Editing a nanobody against a Porphyromonas DUF4810 protein

The target was a DUF4810 domain-containing protein from Porphyromonas, possibly a single domain of it, and the binder was a nanobody (VHH) of 126 residues. Nothing here rests on measured binding: every structure and every effect is a prediction.

Target sequence: MRHLYPVRGVLCALGALLLSSCATTPSLYGWGNYEATSYAVAKTPSEQNLQRLIQVYEELITHPKGTRQLPPPGICAEYGYLLIKQGKPEEGRKLLEREIALYPESSIFIQTLLKRLF

Starting design: QVQLVESGGGLVQAGGSLRLSCAASGRTKRPYSMGWFRQAPGKEREIVGAIDEIYGEIYYADSVRGRVTISRDYAQNTVYLQMNSLKPEDTAVYYCAARTSYVGSTNFGESDFDYWGQGTQVTVSS

A model of the two together, with the target as the first chain:
């Protein structure tokens, strides 16, 4: 939505009224710092960057934003996978199962992933 | 580093209702689980119910199931316990508890919580 519209046109009564009424469409989900933080881990997989990503996962899960006020699609699954790789399989499994509960369309993917990890 | 202050206790007649509040303050890390425990005279402290926001779970003890509701206000960092259809057996000191570890226990036992309030008395007269 940041590339919406040029506002450099000639202002007239109709144009001024229309511009004042333009509103952004609220997002279904709030992603916080996920994009930048996940990219930083992908480029430089350091312990510091990983801890920042974990904090983002937790914030998105416990204080979700957006109009749906739910963790965004995929977040519970990604964090669950990370927990399994860190040697916390029961915690990771519960988050993967939460992904299915929140987003049933992910069920086949998550079930396949669970079979590979367990 | 987290202080928990309960309020809303008092004397109520059987069949009545009370709403307990627990405000969390002074913390540097947000608690991911909060819950309510109670201790009647001469008895061990027992769970009433809890909410865990990592796993998305709400737990209620069988003795209160159907009569209590736990809710949370994120803007005020407060957890509530709405109690209805109160019985004399519900007479106890009610404690708020919190856990800040994001990868903590999946259980709701007394030892699974790190921070405790000082308690608020609920007395249900017959």
């Amino acid at each position: 939505m940041r590339h919406l519209y040029p506002v450099r046109g000639v202002l007239c009564a109709l144009g001024a009224l229309l511009l004042s009424s333009c509103a952004t469409t609220p997002s279904l989900y709030g992603w916080g710092n996920y994009e930048a933080t996940s990219y930083a881990v992908a480029k430089t997989p350091s312990e510091q960057n990983l801890q920042r990503l974990i904090q983002v996962y937790e914030e998105l899960i416990t204080h979700p934003k957006g109009t749906r006020q739910l963790p965004p699609p995929g977040i519970c699954a990604e964090y669950g996978y990370l927990l399994i790789k860190q040697g916390k399989p029961e915690e990771g499994r519960k988050l993967l199962e939460r992904e299915i509960a929140l987003y049933p369309e992910s069920s086949i993917f998550i079930q396949t992933l669970l079979k590979r990890l367990f | 580093q987290v202080q928990l202050v309960e309020s809303g206790g008092g004397l109520v007649q059987a069949g009545g209702s009370l709403r307990l509040s627990c405000a969390a303050s002074g913390r540097t890390k947000r608690p991911y689980s909060m819950g309510w425990f109670r201790q009647a005279p001469g008895k061990e402290r027992e769970i009433v119910g809890a909410i865990d926001e990592i796993y998305g779970e709400i737990y209620y003890a069988d003795s209160v199931r159907g009569r209590v509701t736990i809710s949370r206000d994120y803007a005020q960092n407060t957890v509530y316990l709405q109690m209805n259809s109160l019985k004399p057996e519900d007479t106890a000191v009610y404690y708020c508890a919190a856990r800040t570890s994001y990868v903590g226990s999946t259980n709701f036992g007394e030892s699974d919580f790190d921070y405790w309030g000082q308690g608020t008395q609920v007395t249900v007269s017959s």

Residues are numbered sequentially along each chain, without an antibody numbering scheme. The starting design sat on a mostly helical face of the target. In the binder's CDR1, Arg30 formed a salt bridge with target Glu59 and a hydrogen bond with His63, while Tyr32 lay against target Glu58 and Thr62. In CDR2, Glu53 and Ile54 made backbone hydrogen bonds to target Arg98, Tyr55 covered target Glu91, Lys94 and Leu95, and Glu57 paired with that same lysine. In CDR3, Tyr102 rested on target Glu58 and Tyr79, Val103 on target Lys88, and Thr106 on target Lys94. Framework Tyr74 touched target His63.

Each mutant was built on and compared with the best design so far, called the reference. All edits were in the binder.

1. With p.Tyr55Leu and p.Val103Asn, the predicted interface was likely worse than that of the reference. Tyr55 had spread its ring over target Glu91, Lys94 and Leu95, and Val103 had leaned on target Lys88. Leucine offers less surface and asparagine is polar, but the mutant could not be placed reliably, and neither edit could be singled out.

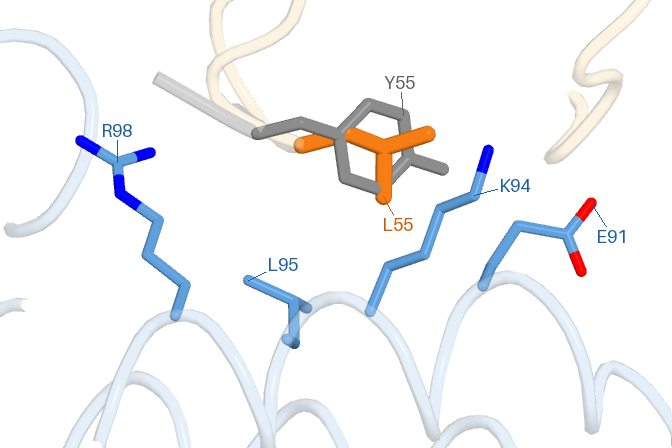
The p.Tyr55Leu edit beside target Glu91, Lys94, Leu95 and Arg98, with the old side chain in gray, the new one in orange and target residues in blue. These views use one predicted model apiece and draw its polar contacts as dashes; a bond that most other predictions lack is treated as absent in the text.

2. The mutant carrying p.Arg30Ser and p.Tyr55Ile lost predicted strength against the reference. Serine lacks the charge and reach that let Arg30 engage target Glu59 and His63, and isoleucine cannot reproduce the flat ring of Tyr55. Either loss might have mattered, since no dependable binding position emerged.

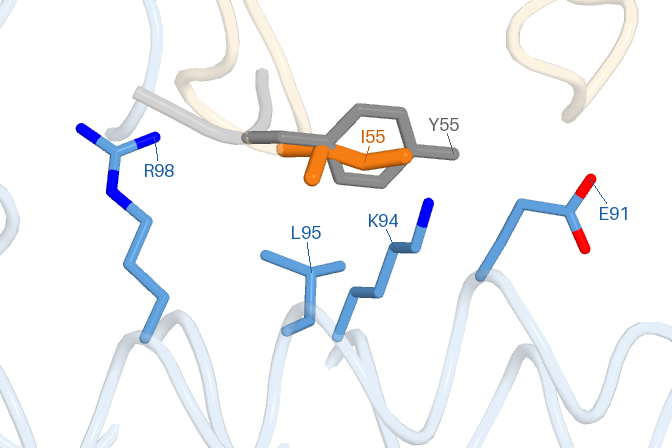
The p.Tyr55Ile edit near target Glu91, Lys94, Leu95 and Arg98.

3. For p.Gly56Val, the predicted outcome was a loss of affinity. Gly56, in CDR2, had only grazed target Arg98, yet replacing it left the placement of the whole binder uncertain. Glycine can adopt backbone angles that a branched residue resists, so its value may have lain in shaping the loop.

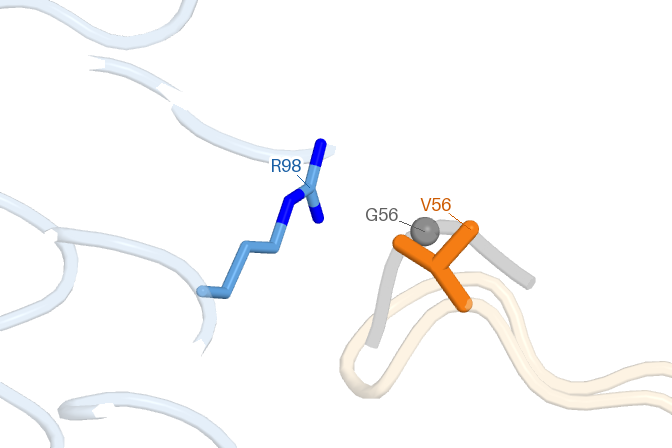
The p.Gly56Val edit next to target Arg98.

4. With p.Tyr32Asp and p.Val103Tyr, the modelled interface bound worse. Tyr32 had hydrogen-bonded to target Glu58, and an aspartate could instead repel that acid. Tyrosine also needs far more room than the valine that had touched target Lys88. These remained possibilities, as the mutant found no convincing fit.

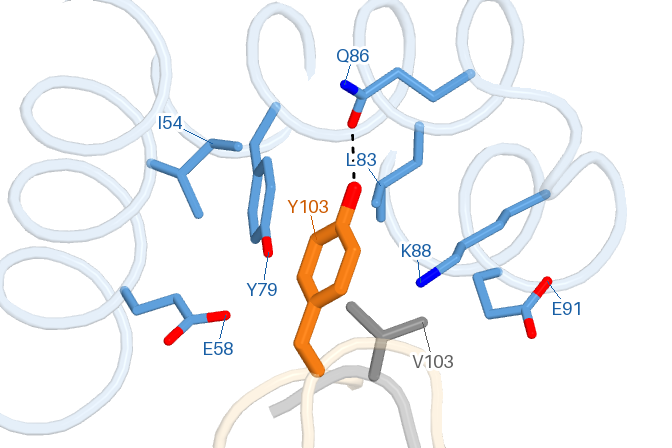
The p.Val103Tyr edit among target residues including Glu58, Tyr79, Leu83, Lys88 and Glu91.

5. The p.Gly56Arg mutant was predicted to bind the target worse, and its position on the target was unresolved. Arginine would bring a positive charge close to target Arg98, but neutral valine had also fared poorly here. The simpler inference was that this spot needed glycine's flexibility or small size.

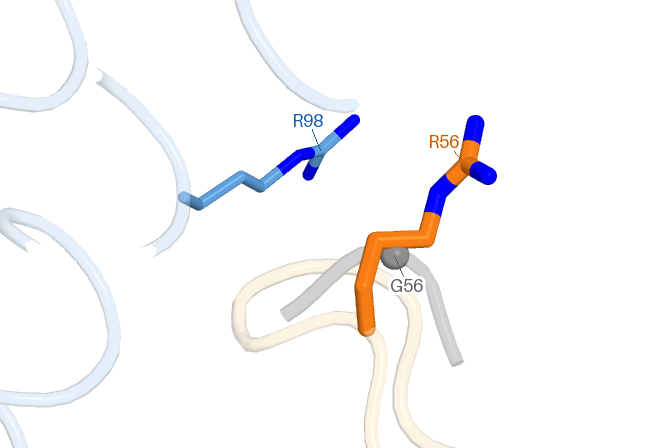
The p.Gly56Arg edit with target Arg98.

6. Under p.Tyr32Pro and p.Tyr55Leu, predicted binding was worse. Two rings went at once, one from target Glu58 and Thr62 and the other from the patch around target Lys94. No trustworthy arrangement was obtained. Every mutant lacking Tyr55 had so far lost ground, though always with a second edit present.

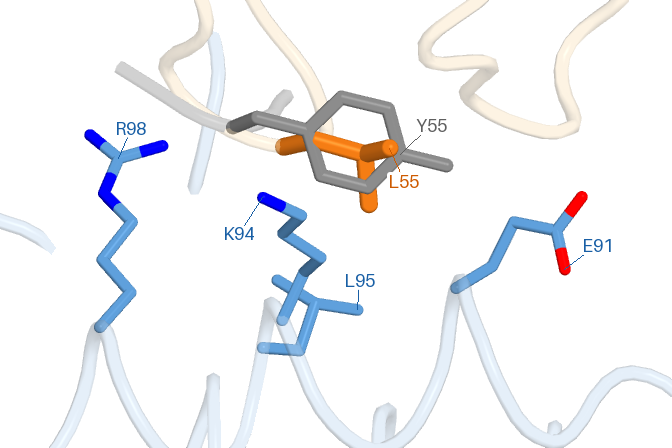
The p.Tyr55Leu edit facing target Glu91, Lys94, Leu95 and Arg98.

7. The interface computed for p.Arg30Ser with p.Ile54Gln was likely poorer than the reference's. Besides giving up the arginine's bonds to target Glu59 and His63, this mutant put a polar amide where Ile54 had nestled against target Glu58, Thr62 and Leu95. The docking was too uncertain to show which change hurt.

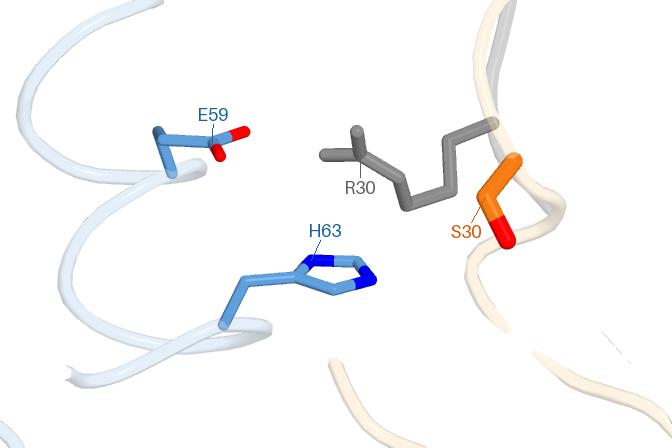
The p.Arg30Ser edit with target Glu59 and His63, the mutant being laid onto the earlier design's pose.

8. The mutant with p.Tyr102Gln and p.Gly104Leu gained greatly in predicted strength. Gly104 had scarcely reached target Glu91, whereas Leu104 packed against target Leu83, Lys88 and Glu91. A leucine suits such a patch, where another leucine lies beside the hydrocarbon stems of charged residues. Gln102 kept no steady contact, giving up the tyrosine's hold on target Glu58 and Tyr79. Elsewhere, binder Tyr32 let go of target Glu58, and binder Tyr74 picked up target Pro64 and Gln69. The new leucine packing was a plausible cause of the gain, but was not tested alone. Both edits were carried forward in the new reference.

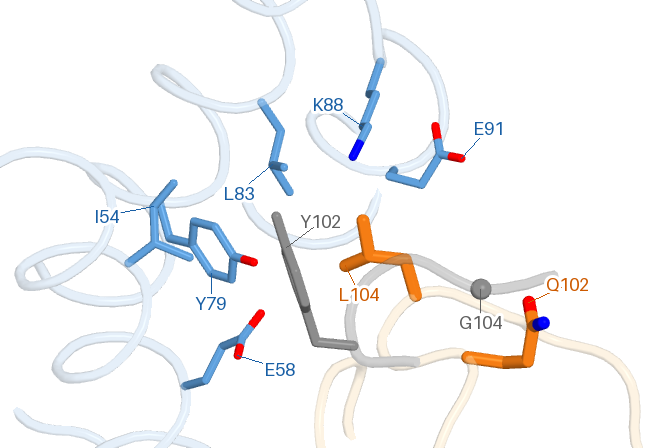
The p.Gly104Leu and p.Tyr102Gln edits with target residues including Glu58, Tyr79, Leu83, Lys88 and Glu91.

9. For p.Tyr55Leu with p.Ser111Glu, the prediction was a large loss of affinity. Leu55 kept target Glu91 but no longer reached Lys94 or Leu95. Binder Ile54 also lost target Leu95, and binder Tyr74 loosened its hold, although Gln102 gained a hydrogen bond to target Glu58. CDR3 position 111 had no steady contact as either residue. The missing ring was therefore the likelier cause, though an indirect effect of the added charge could not be excluded.

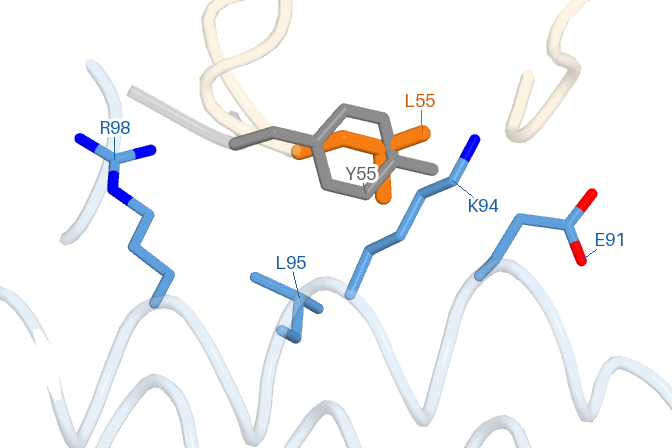
The p.Tyr55Leu edit alongside target Glu91, Lys94, Leu95 and Arg98.

10. With p.Tyr32Pro and p.Val103Asn, the modelled interface bound better. Pro32 only brushed target Thr62, on which the tyrosine had packed, and Asn103 gave up the contact that Val103 had by then made with target Glu58. The binder shifted: its Ser101 gained a hydrogen bond to target Glu58 and its Thr106 met target Glu91, while its Tyr74 left target Pro64 and Gln69. The edited residues' own contacts did not explain the gain, which may have come from this reseating. Each edit had earlier appeared in a losing mutant, alongside p.Tyr55Leu and on the starting design. Both now entered the reference.

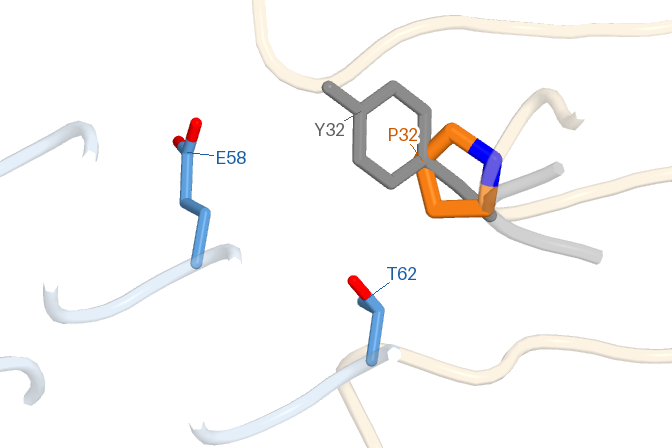
The p.Tyr32Pro edit near target Glu58 and Thr62.

11. The mutant combining p.Glu57Asp and p.Ser101Met was expected to bind the target worse. The shorter Asp57 preserved the salt bridge to target Lys94. Met101 traded serine's hydrogen bond to target Glu58 for packing that extended to Thr62. Some contacts formed elsewhere, but binder Glu53, Ile54 and Leu104 lost their packing on target Thr62, Leu95 and Leu83, respectively. Those scattered losses may have outweighed the gains, and could not be assigned to one edit.

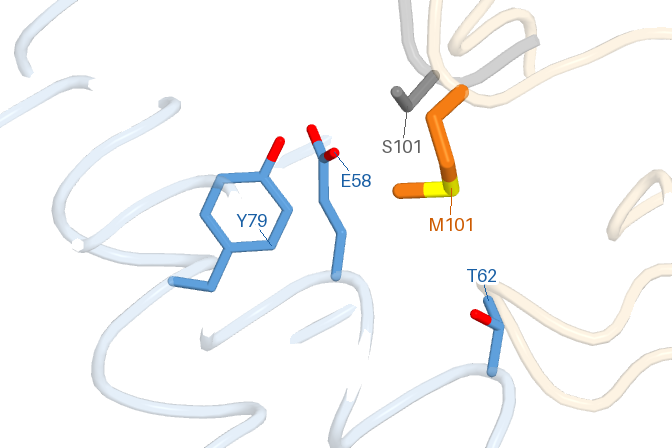
The p.Ser101Met edit with target Glu58, Thr62 and Tyr79.

12. Under p.Ser105Tyr, predicted binding was far worse. Ser105 had lain at the edge of contact with target Glu91, and with tyrosine there the binder had no well-defined placement. A large ring next to Leu104 may have crowded the interface or distorted CDR3. A light contact did not necessarily mean spare room.

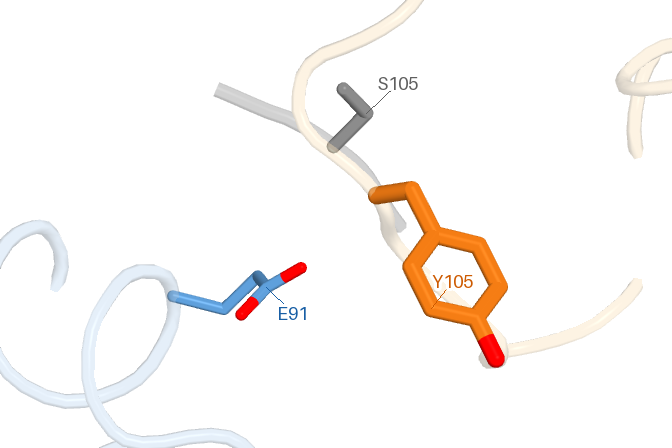
The p.Ser105Tyr edit beside target Glu91.

13. With p.Ile54Pro and p.Glu57Asp, the predicted interface was likely worse than that of the reference. Pro54 kept the backbone hydrogen bond to target Arg98 and the contact with Thr62, but exchanged Leu95 for Ile61. Asp57 again paired with target Lys94. The binder moved, so that CDR1 met target Pro64, Gln69 and Leu70, while binder Arg30 left target His63 and binder Glu53 left target Thr62. The new contacts apparently did not compensate, though either edit could have caused the movement.

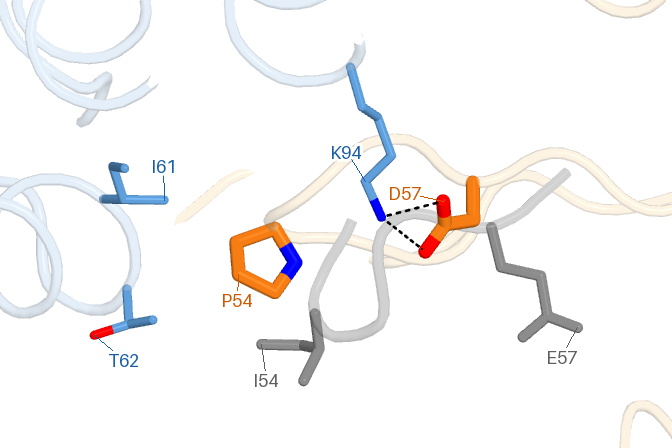
The p.Ile54Pro and p.Glu57Asp edits with target Ile61, Thr62 and Lys94, the old binder being laid onto the new pose.

14. The p.Ser101Phe mutant gained predicted strength over the reference. Phe101 gave up the hydrogen bond to target Glu58 and packed on both Glu58 and Thr62. Binder Leu104 gained packing on target Glu91 and binder Thr106 a backbone hydrogen bond to target Lys94, although binder Ile54 lost target Leu95. As a lone edit, it earned the credit and was kept. Methionine had reached the same two target residues in a losing pair, so either the rigid ring fitted better or the accompanying p.Glu57Asp had masked a benefit.

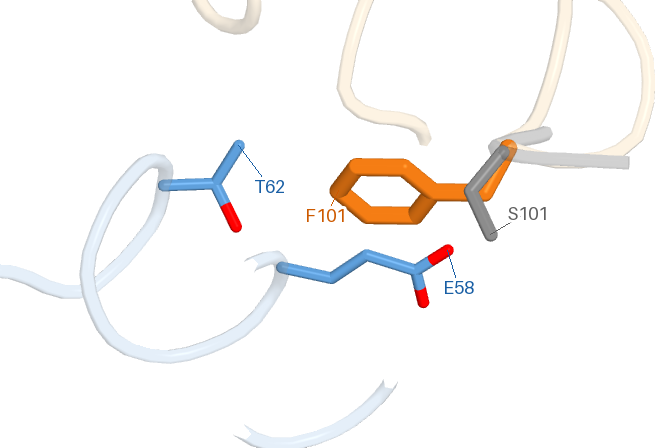
The p.Ser101Phe edit against target Glu58 and Thr62.

15. For p.Phe101Tyr with p.Leu104Phe, the predicted outcome was a large drop in affinity. Tyr101 still packed on target Glu58 and Thr62, and Phe104 on target Leu83 and Glu91. Only the backbone hydrogen bond from binder Thr106 to target Lys94 disappeared, so the contacts hardly explained the size of the drop. The added hydroxyl, the bulkier residue at 104, or both may have strained a close fit.

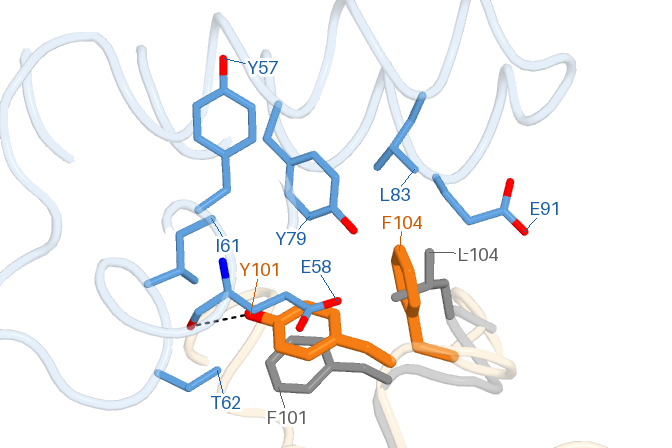
The p.Leu104Phe and p.Phe101Tyr edits among target residues including Glu58, Thr62, Tyr79, Leu83 and Glu91.

The best design overall was mutant 14, which carried p.Tyr32Pro, p.Ser101Phe, p.Tyr102Gln, p.Val103Asn and p.Gly104Leu. It was predicted to bind far better than the starting design, with a confidently modelled interface.

Final design: QVQLVESGGGLVQAGGSLRLSCAASGRTKRPPSMGWFRQAPGKEREIVGAIDEIYGEIYYADSVRGRVTISRDYAQNTVYLQMNSLKPEDTAVYYCAARTFQNLSTNFGESDFDYWGQGTQVTVSS

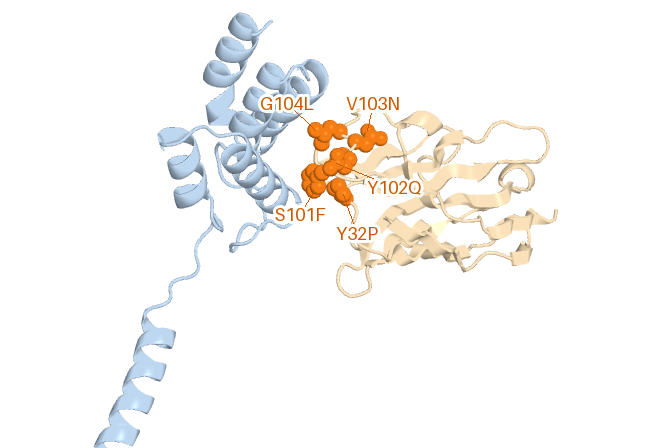
The whole final complex, with the target in pale blue, the binder in pale orange and the side chains that differ from the start as orange spheres.

Against this target, the predictions favored nonpolar side chains of the right size laid across its helices. In the binder's CDR3, that meant phenylalanine at 101 on target Glu58 and Thr62, and leucine at 104 on target Leu83 and Glu91. Binder Thr106 added packing on target Glu90, Glu91 and Lys94. Binder positions 32, 102 and 103 needed no steady contact of their own.

In CDR2, the favored designs kept the Tyr55 ring over target Lys94 and Leu95, the Glu57 salt bridge to target Lys94, and the backbone hydrogen bonds from Glu53 and Ile54 to target Arg98. In CDR1, they kept the long, polar Arg30, which ended up hydrogen-bonded to target His63 and the backbone of Thr62.

The clearest things to avoid, each tested alone, were valine or arginine in place of binder Gly56 and a large ring at 105. With less certainty, because the edits came in pairs, the predictions also disfavored aliphatic residues at 55, serine at 30, glutamine or proline at 54, aspartate at 57, and enlarging 101 and 104 together.